Q: How does a nanobody grip a surface where greasy side chains and exposed backbone lie beside acidic residues? The target is a DUF4194 domain-containing protein from Micrococcales.

Target sequence: MTASTETSFHHGMEAGPERRPDNTALWDGDTGTLRDASRRALVQLLRGPFLSAERHGHLWAALLNDESEIRSRLADAYLELVVDVESQLAFARNVRVPDTDAPKVMRSHPLTFMDTAMLLHLRQQLLHGDGRERVIVGKDEVADQLQVYRGATDSDPAGFAKRINSSWQKMVTYGILAATSTEDRFEVSAVLSLIFGADEIAAVQAEYRRLAARGTGDAEATAEDVAAHEEEDTA

Starting nanobody: QVQLQESGGGLVQAGGSLRLSCAASGSSGVILSMGWYRQAPGKQREFVAISPLGLLIYAGSVKGRFTISRDNAKNTVYLQMNSLEPEDTAVYYCNVFQGGQSYWGQGTQVTVSA

A model of the two together, with the target as the first chain:
Amino acid sequence: MTASTETSFHHGMEAGPERRPDNTALWDGDTGTLRDASRRALVQLLRGPFLSAERHGHLWAALLNDESEIRSRLADAYLELVVDVESQLAFARNVRVPDTDAPKVMRSHPLTFMDTAMLLHLRQQLLHGDGRERVIVGKDEVADQLQVYRGATDSDPAGFAKRINSSWQKMVTYGILAATSTEDRFEVSAVLSLIFGADEIAAVQAEYRRLAARGTGDAEATAEDVAAHEEEDTA
Amino acid sequence: QVQLQESGGGLVQAGGSLRLSCAASGSSGVILSMGWYRQAPGKQREFVAISPLGLLIYAGSVKGRFTISRDNAKNTVYLQMNSLEPEDTAVYYCNVFQGGQSYWGQGTQVTVSA
Repeated sequence: MTASTETSFHHGMEAGPERRPDNTALWDGDTGTLRDASRRALVQLLRGPFLSAERHGHLWAALLNDESEIRSRLADAYLELVVDVESQLAFARNVRVPDTDAPKVMRSHPLTFMDTAMLLHLRQQLLHGDGRERVIVGKDEVADQLQVYRGATDSDPAGFAKRINSSWQKMVTYGILAATSTEDRFEVSAVLSLIFGADEIAAVQAEYRRLAARGTGDAEATAEDVAAHEEEDTA
Repeated sequence: QVQLQESGGGLVQAGGSLRLSCAASGSSGVILSMGWYRQAPGKQREFVAISPLGLLIYAGSVKGRFTISRDNAKNTVYLQMNSLEPEDTAVYYCNVFQGGQSYWGQGTQVTVSA
């Protein structure tokens, strides 16, 4: 066992009878009712920030097949499933329960200065591909481009490289970057074009250029990200 | 065609708190990105907090003091503003990015007296 006993939800067979009905158990004592692919989709939704056909094609298909069951499982954890079929994108968010404080299962994904700078740089790279081709980047080339923001982080070269590596790993974990078959070559997700427009990019870049020109970003970048910590409201 | 309505602005003493709300209506699909911007008199509009999907991005001047959150069932975004300073005085605008377009509310005035 085990994802341990936290996976022992006791529920009836509410999904349609023709979904692989006799193969849901994955280990001795497993009382889960979702098939393996749908459990993995549920896990991706719990990790966040999103699940997409682009990044998680097998899981996206499973989500669509078992959407009502996955929605029900998330609701038992005080989470709302949002599915945007047109964009082929899904995610989970904490719910608001009237007149009570619901537990917050989903943590927010606060971004540091370097995370945000990298994210916007990657969004801009999508413009070079004109929307029709895969946009591929390498870590060292992105790190070189982000040197303009080093003054905002006030890091020596080793500290700056560490921040780059940390932010890079977040982008991969979130699915914004995906490894290709070629070492050191990563594909940029098209999801960035769905969530950032010109106004948003310009506004954030204007602040970040100001911070980099002043060389005062060290308090923001090195203060353990307290300002960006995960105190979402109870929504 | 998204329509946005802000509320919750007002006059507050330095060190105080306000909570802004913005309800979105008229959307034909899921709103993936919502945020708050502000514009002080004689200055350009600047971002305050943006929440694309589950990510959180804050302007440096408000980090640690302001918190953005969403209620997706109501298509509503909130801005909890704590430890307010006179420099936070501005008209606060709600923003939604959807379908390749940015939509803006009419704004709500926040005034922080010394």

A: It has to balance nonpolar packing, hydrogen bonding and charge. All structures and outcomes here are computed, with no experiment behind them. Numbering runs sequentially along each chain, without an antibody scheme.

Q: Does the binder swap Asn95Val strengthen binding?

A: No, predicted binding gets weaker. In CDR3, Asn95 hydrogen-bonds to the target's Glu200, which valine only grazes. Losing that polar partner may contribute, though contacts elsewhere also go.

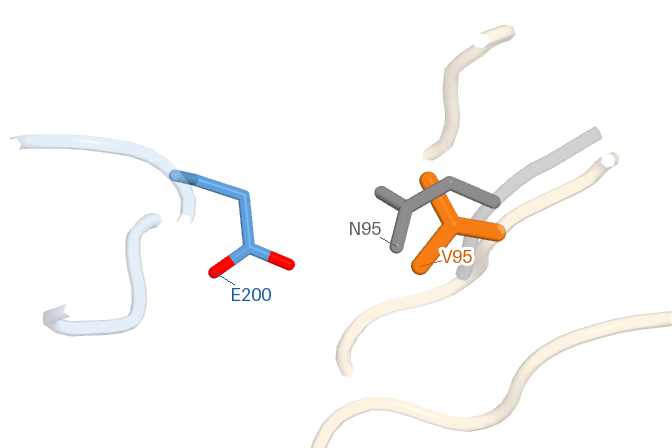
Asn95Val beside Glu200, with the old side chain gray, the new one orange and target residues blue. Dashes in these pictures mark polar contacts in a single prediction; only those that persist from model to model count as bonds in the text.

Q: Do Phe97Val and Ser102Ile together improve or worsen binding?

A: They worsen it greatly in the prediction, leaving no reliable pose. In CDR3, Phe97 covers the target's stretch from Leu194 to Gly197, while Ser102 hydrogen-bonds to its Glu200. A large ring and a hydroxyl vanish together, so neither swap can be blamed alone.

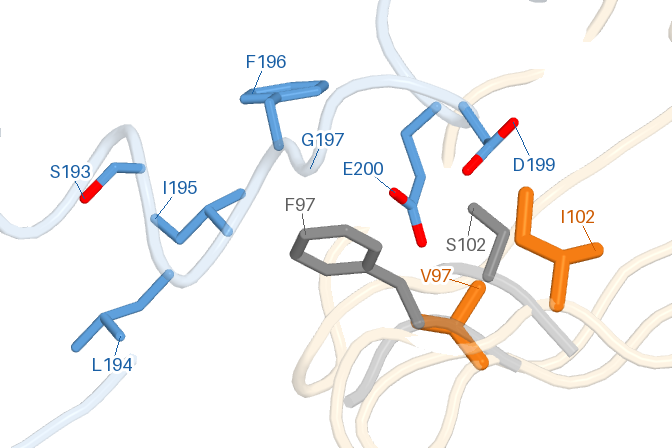
Phe97Val and Ser102Ile near target residues Ser193 to Gly197, Asp199 and Glu200.

Q: Would replacing the incumbent, the best design so far, with the Phe97Glu variant improve our hit?

A: No, it is a large predicted setback, with no trustworthy pose. The swap probably forces a negative charge against the target's oily Leu194 and Ile195, close to its acidic Glu200.

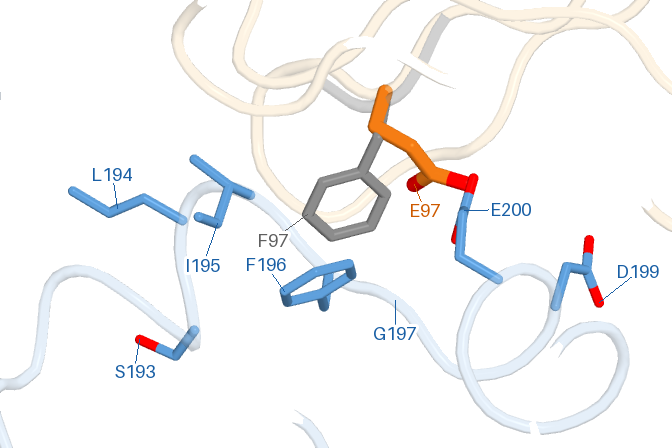
Phe97Glu laid onto the earlier pose, near Leu194, Ile195, Phe196 and Glu200.

Q: How does Ile50Asn with Ser102His look for binding?

A: Very poor; modelled binding deteriorates sharply. In CDR2, Ile50 only brushes the target's Val204, whereas asparagine hydrogen-bonds to the Ile195 backbone. His102 trades serine's bond with the target's Glu200 for one to the Ser193 backbone. But the pose shifts, and the binder's Ser33 loses Ile195. The new bonds apparently do not repay the rearrangement.

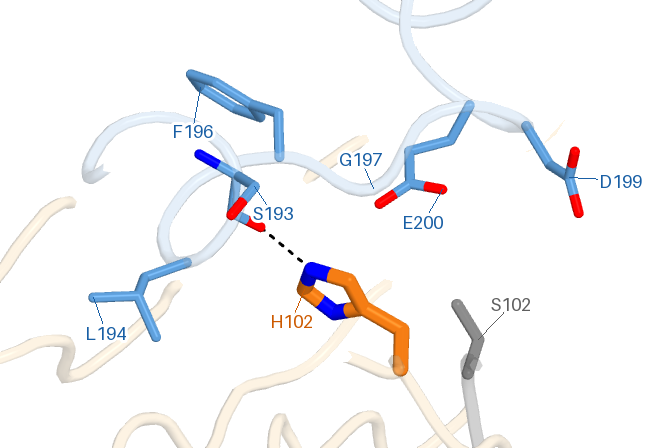
Ser102His near Ser193, Gly197, Asp199 and Glu200.

Q: Does Ser33Asn strengthen the binder's hold?

A: Yes, the predicted hold is stronger, and this becomes the incumbent. Both residues at this CDR1 position touch the target's Ile195 and hydrogen-bond to its backbone, so local contacts do not explain the gain. Elsewhere, the binder's Tyr58 meets the target's Pro110, and its Asp71 forms a salt bridge with the target's Arg96.

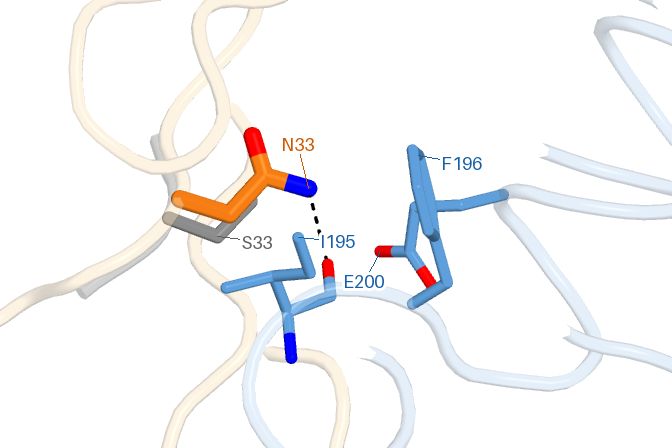
Ser33Asn beside Ile195, Phe196 and Glu200.

Q: Does Leu32Tyr strengthen binding?

A: No, predicted binding stays about the same, so leucine remains. In CDR1, Leu32 rests against the target's Leu89, Phe91 and Ile195. Tyrosine keeps these, reaches Leu194 and hydrogen-bonds to Asp84, but losses elsewhere may cancel the benefit.

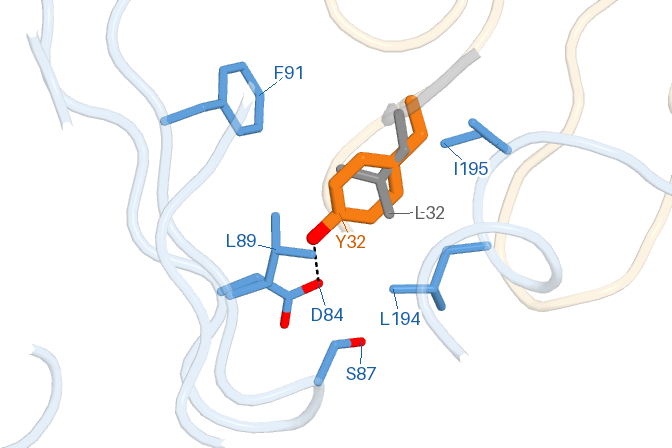
Leu32Tyr among Asp84, Leu89, Phe91, Leu194 and Ile195.

Q: Can you tell me whether Leu53Glu improves or worsens binding?

A: It worsens predicted binding severely, and no dependable pose emerges. In CDR2, Leu53 nestles against the target's Phe50 and Ile195. A carboxylate there would presumably shed water without finding a compensating partner.

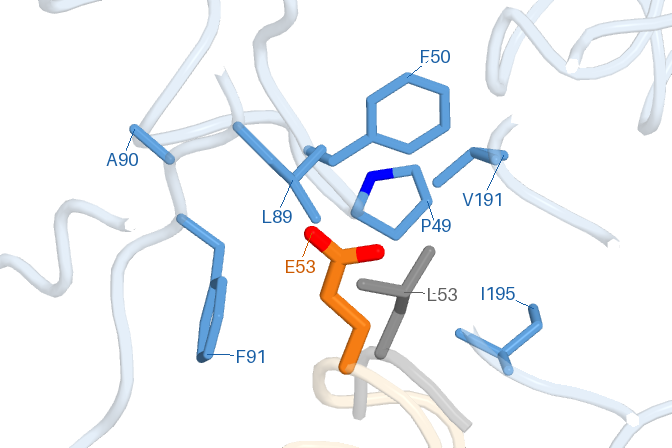
Leu53Glu laid onto the earlier pose, near Phe50, Phe91 and Ile195.

Q: Would the Leu32Pro variant improve on the incumbent?

A: No, it is a major computed setback, without a credible pose. Leucine and tyrosine both reach the target's Leu89, Phe91 and Ile195. Proline may fall short of them, and its ring could distort the loop.

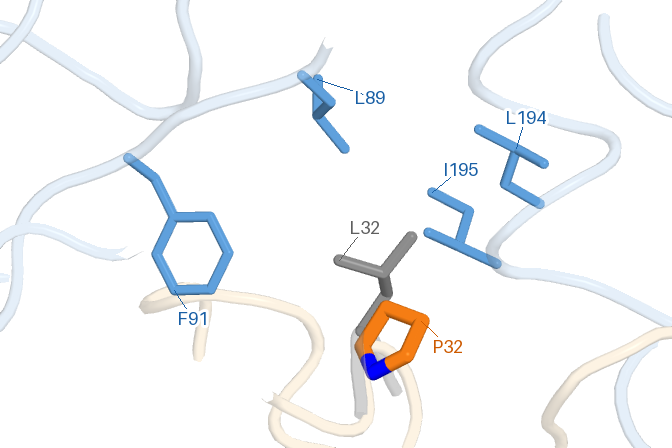
Leu32Pro laid onto the earlier pose, near Leu89, Phe91 and Ile195.

Q: How does Ile57Tyr look?

A: Poor; predicted binding falls steeply. In CDR2, Ile57 sits against the target's Leu111 and Thr116. Tyrosine keeps Thr116 but exchanges Leu111 for Val226, and the pose moves, breaking the binder's Asp71 salt bridge. The ring seems too bulky here.

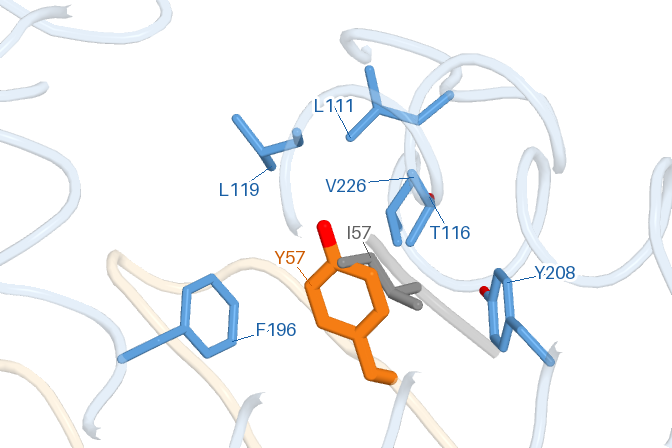
Ile57Tyr near Leu111, Thr116 and Val226.

Q: Does Asn95Asp strengthen the hold on the target?

A: No, the modelled hold gets far weaker, with no convincing pose. In the incumbent, Asn95 only skims the target's Glu200. Aspartate is nearly the same shape, so repulsion between neighboring acids is a likely cause.

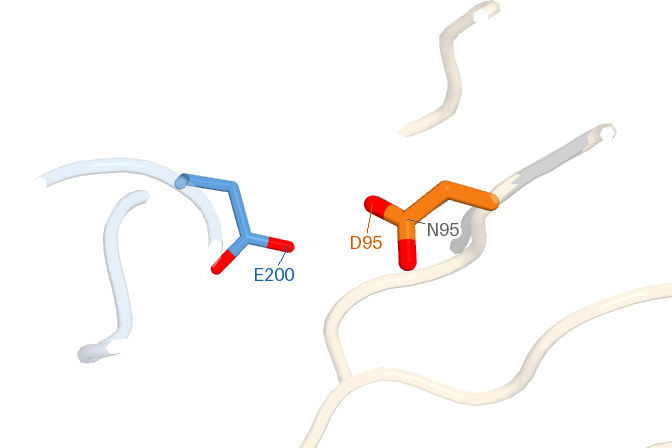
Asn95Asp laid onto the earlier pose, beside Glu200.

Q: Does Tyr58Ser strengthen binding?

A: No, expected binding gets weaker. In CDR2, Tyr58 leans on the target's Pro110, while serine loses it and scarcely reaches Tyr208. The pose shifts, and fresh contacts elsewhere apparently cannot make up for the missing ring.

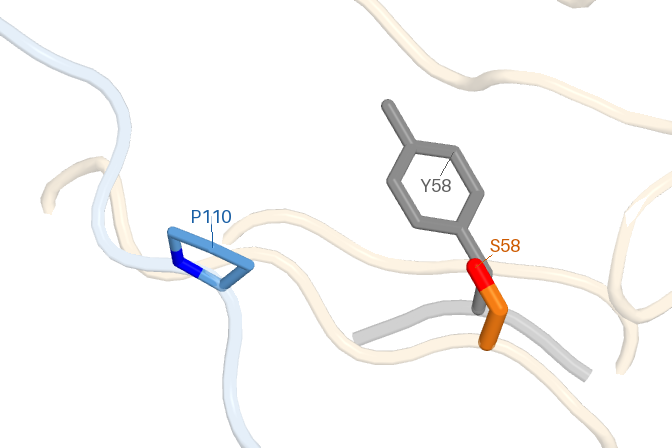
Tyr58Ser beside Pro110.

Q: Do Pro52Met and Leu55Phe together improve or worsen binding?

A: They improve predicted binding, and both enter the incumbent. In CDR2, Met52 keeps proline's contacts with the target's Ile195 and Phe196. Phe55 retains leucine's partners, Pro49 and Tyr174, and adds His109, Leu111, Ile176 and Ile195. The binder's Gly54 and Leu56 also gain backbone hydrogen bonds with His109. Fuller packing and backbone pairing plausibly help, but neither swap is tested alone.

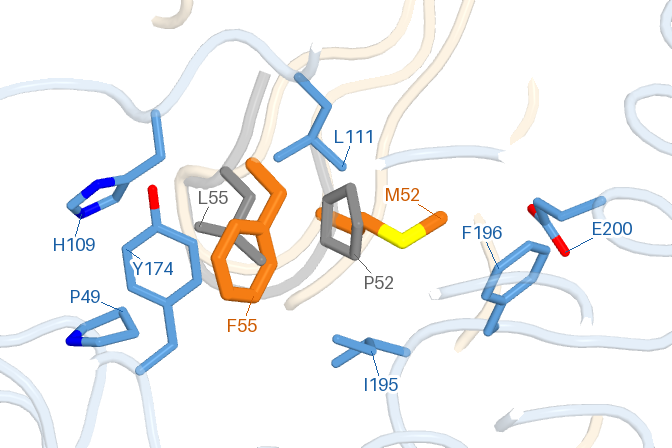
Pro52Met and Leu55Phe among Pro49, His109, Leu111, Tyr174, Ile195 and Phe196.

Q: Would switching to the Asn33Ser variant improve our hit?

A: Yes, it is a predicted improvement, and the restored serine is carried forward. It keeps the hydrogen bond to the target's Ile195 backbone and drops asparagine's bond to Glu200, so contacts do not account for the gain. The preference here may depend on the altered CDR2.

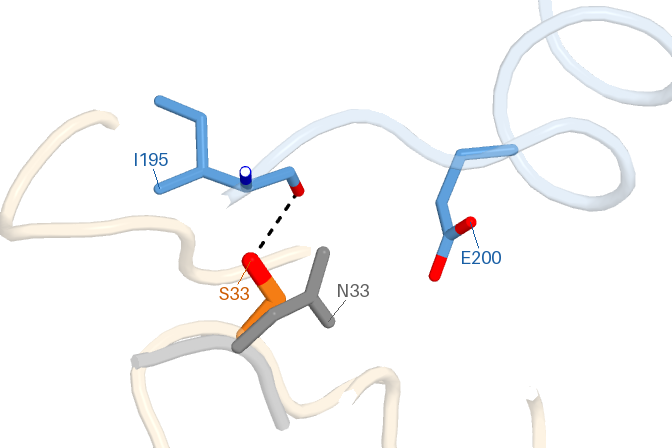
Asn33Ser beside Ile195 and Glu200.

Q: How does Leu56Lys with Asn95Tyr look?

A: Poor; computed binding deteriorates greatly. In CDR2, Leu56 pairs its backbone with the target's His109 and Leu111. Lysine keeps contact with Ser108 and gains a salt bridge to Asp233, but loses that pairing. Tyr95 presses on the target's Glu200, which asparagine hardly reaches, while the binder's Ser102 loses its bond to the target's Asp199. Either swap could be responsible.

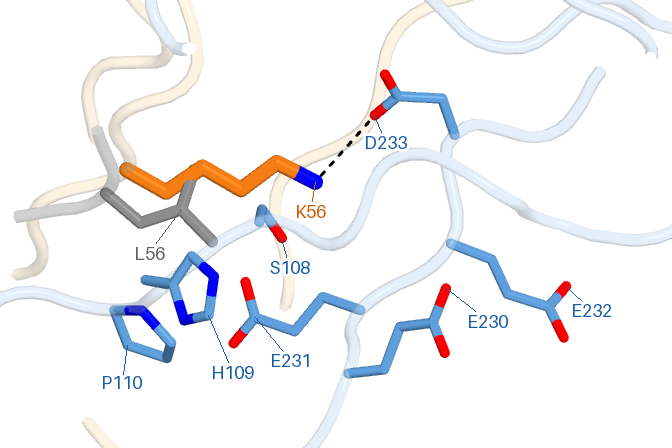
Leu56Lys near Ser108, His109 and Asp233.

Q: Which design comes out best?

A: The one differing from the start only by Pro52Met and Leu55Phe. Its predicted binding is far better, and its modelled interface is confident.

Final sequence: QVQLQESGGGLVQAGGSLRLSCAASGSSGVILSMGWYRQAPGKQREFVAISMLGFLIYAGSVKGRFTISRDNAKNTVYLQMNSLEPEDTAVYYCNVFQGGQSYWGQGTQVTVSA

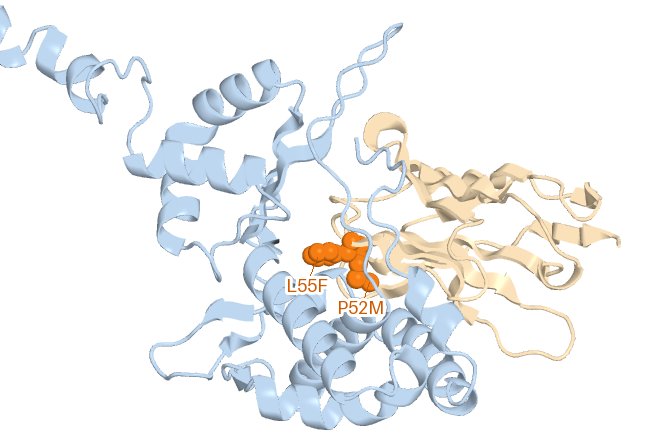
The final complex, with the target pale blue, the binder pale orange and the changed side chains as orange spheres.

Q: What does this target want from a binder?

A: The predictions favor nonpolar coverage around the target's Ile195, supplied by the binder's Leu32, Leu53 and Phe97, with Met52 and Phe55 as a pair. Tyrosine is tolerated at binder position 32, while position 57 prefers isoleucine to tyrosine, and 58 tyrosine to serine.

They also favor backbone hydrogen bonds, from the binder's Gly54 and Leu56 to the target's loop around His109, and from a small polar residue at 33 to Ile195. Near the target's Asp199 and Glu200, the binder's neutral Asn95 and Ser102 fare best among the variants tried.

The predictions argue against acids at binder positions 53, 95 and 97, proline at 32, and trading established packing or backbone pairing for new polar contacts.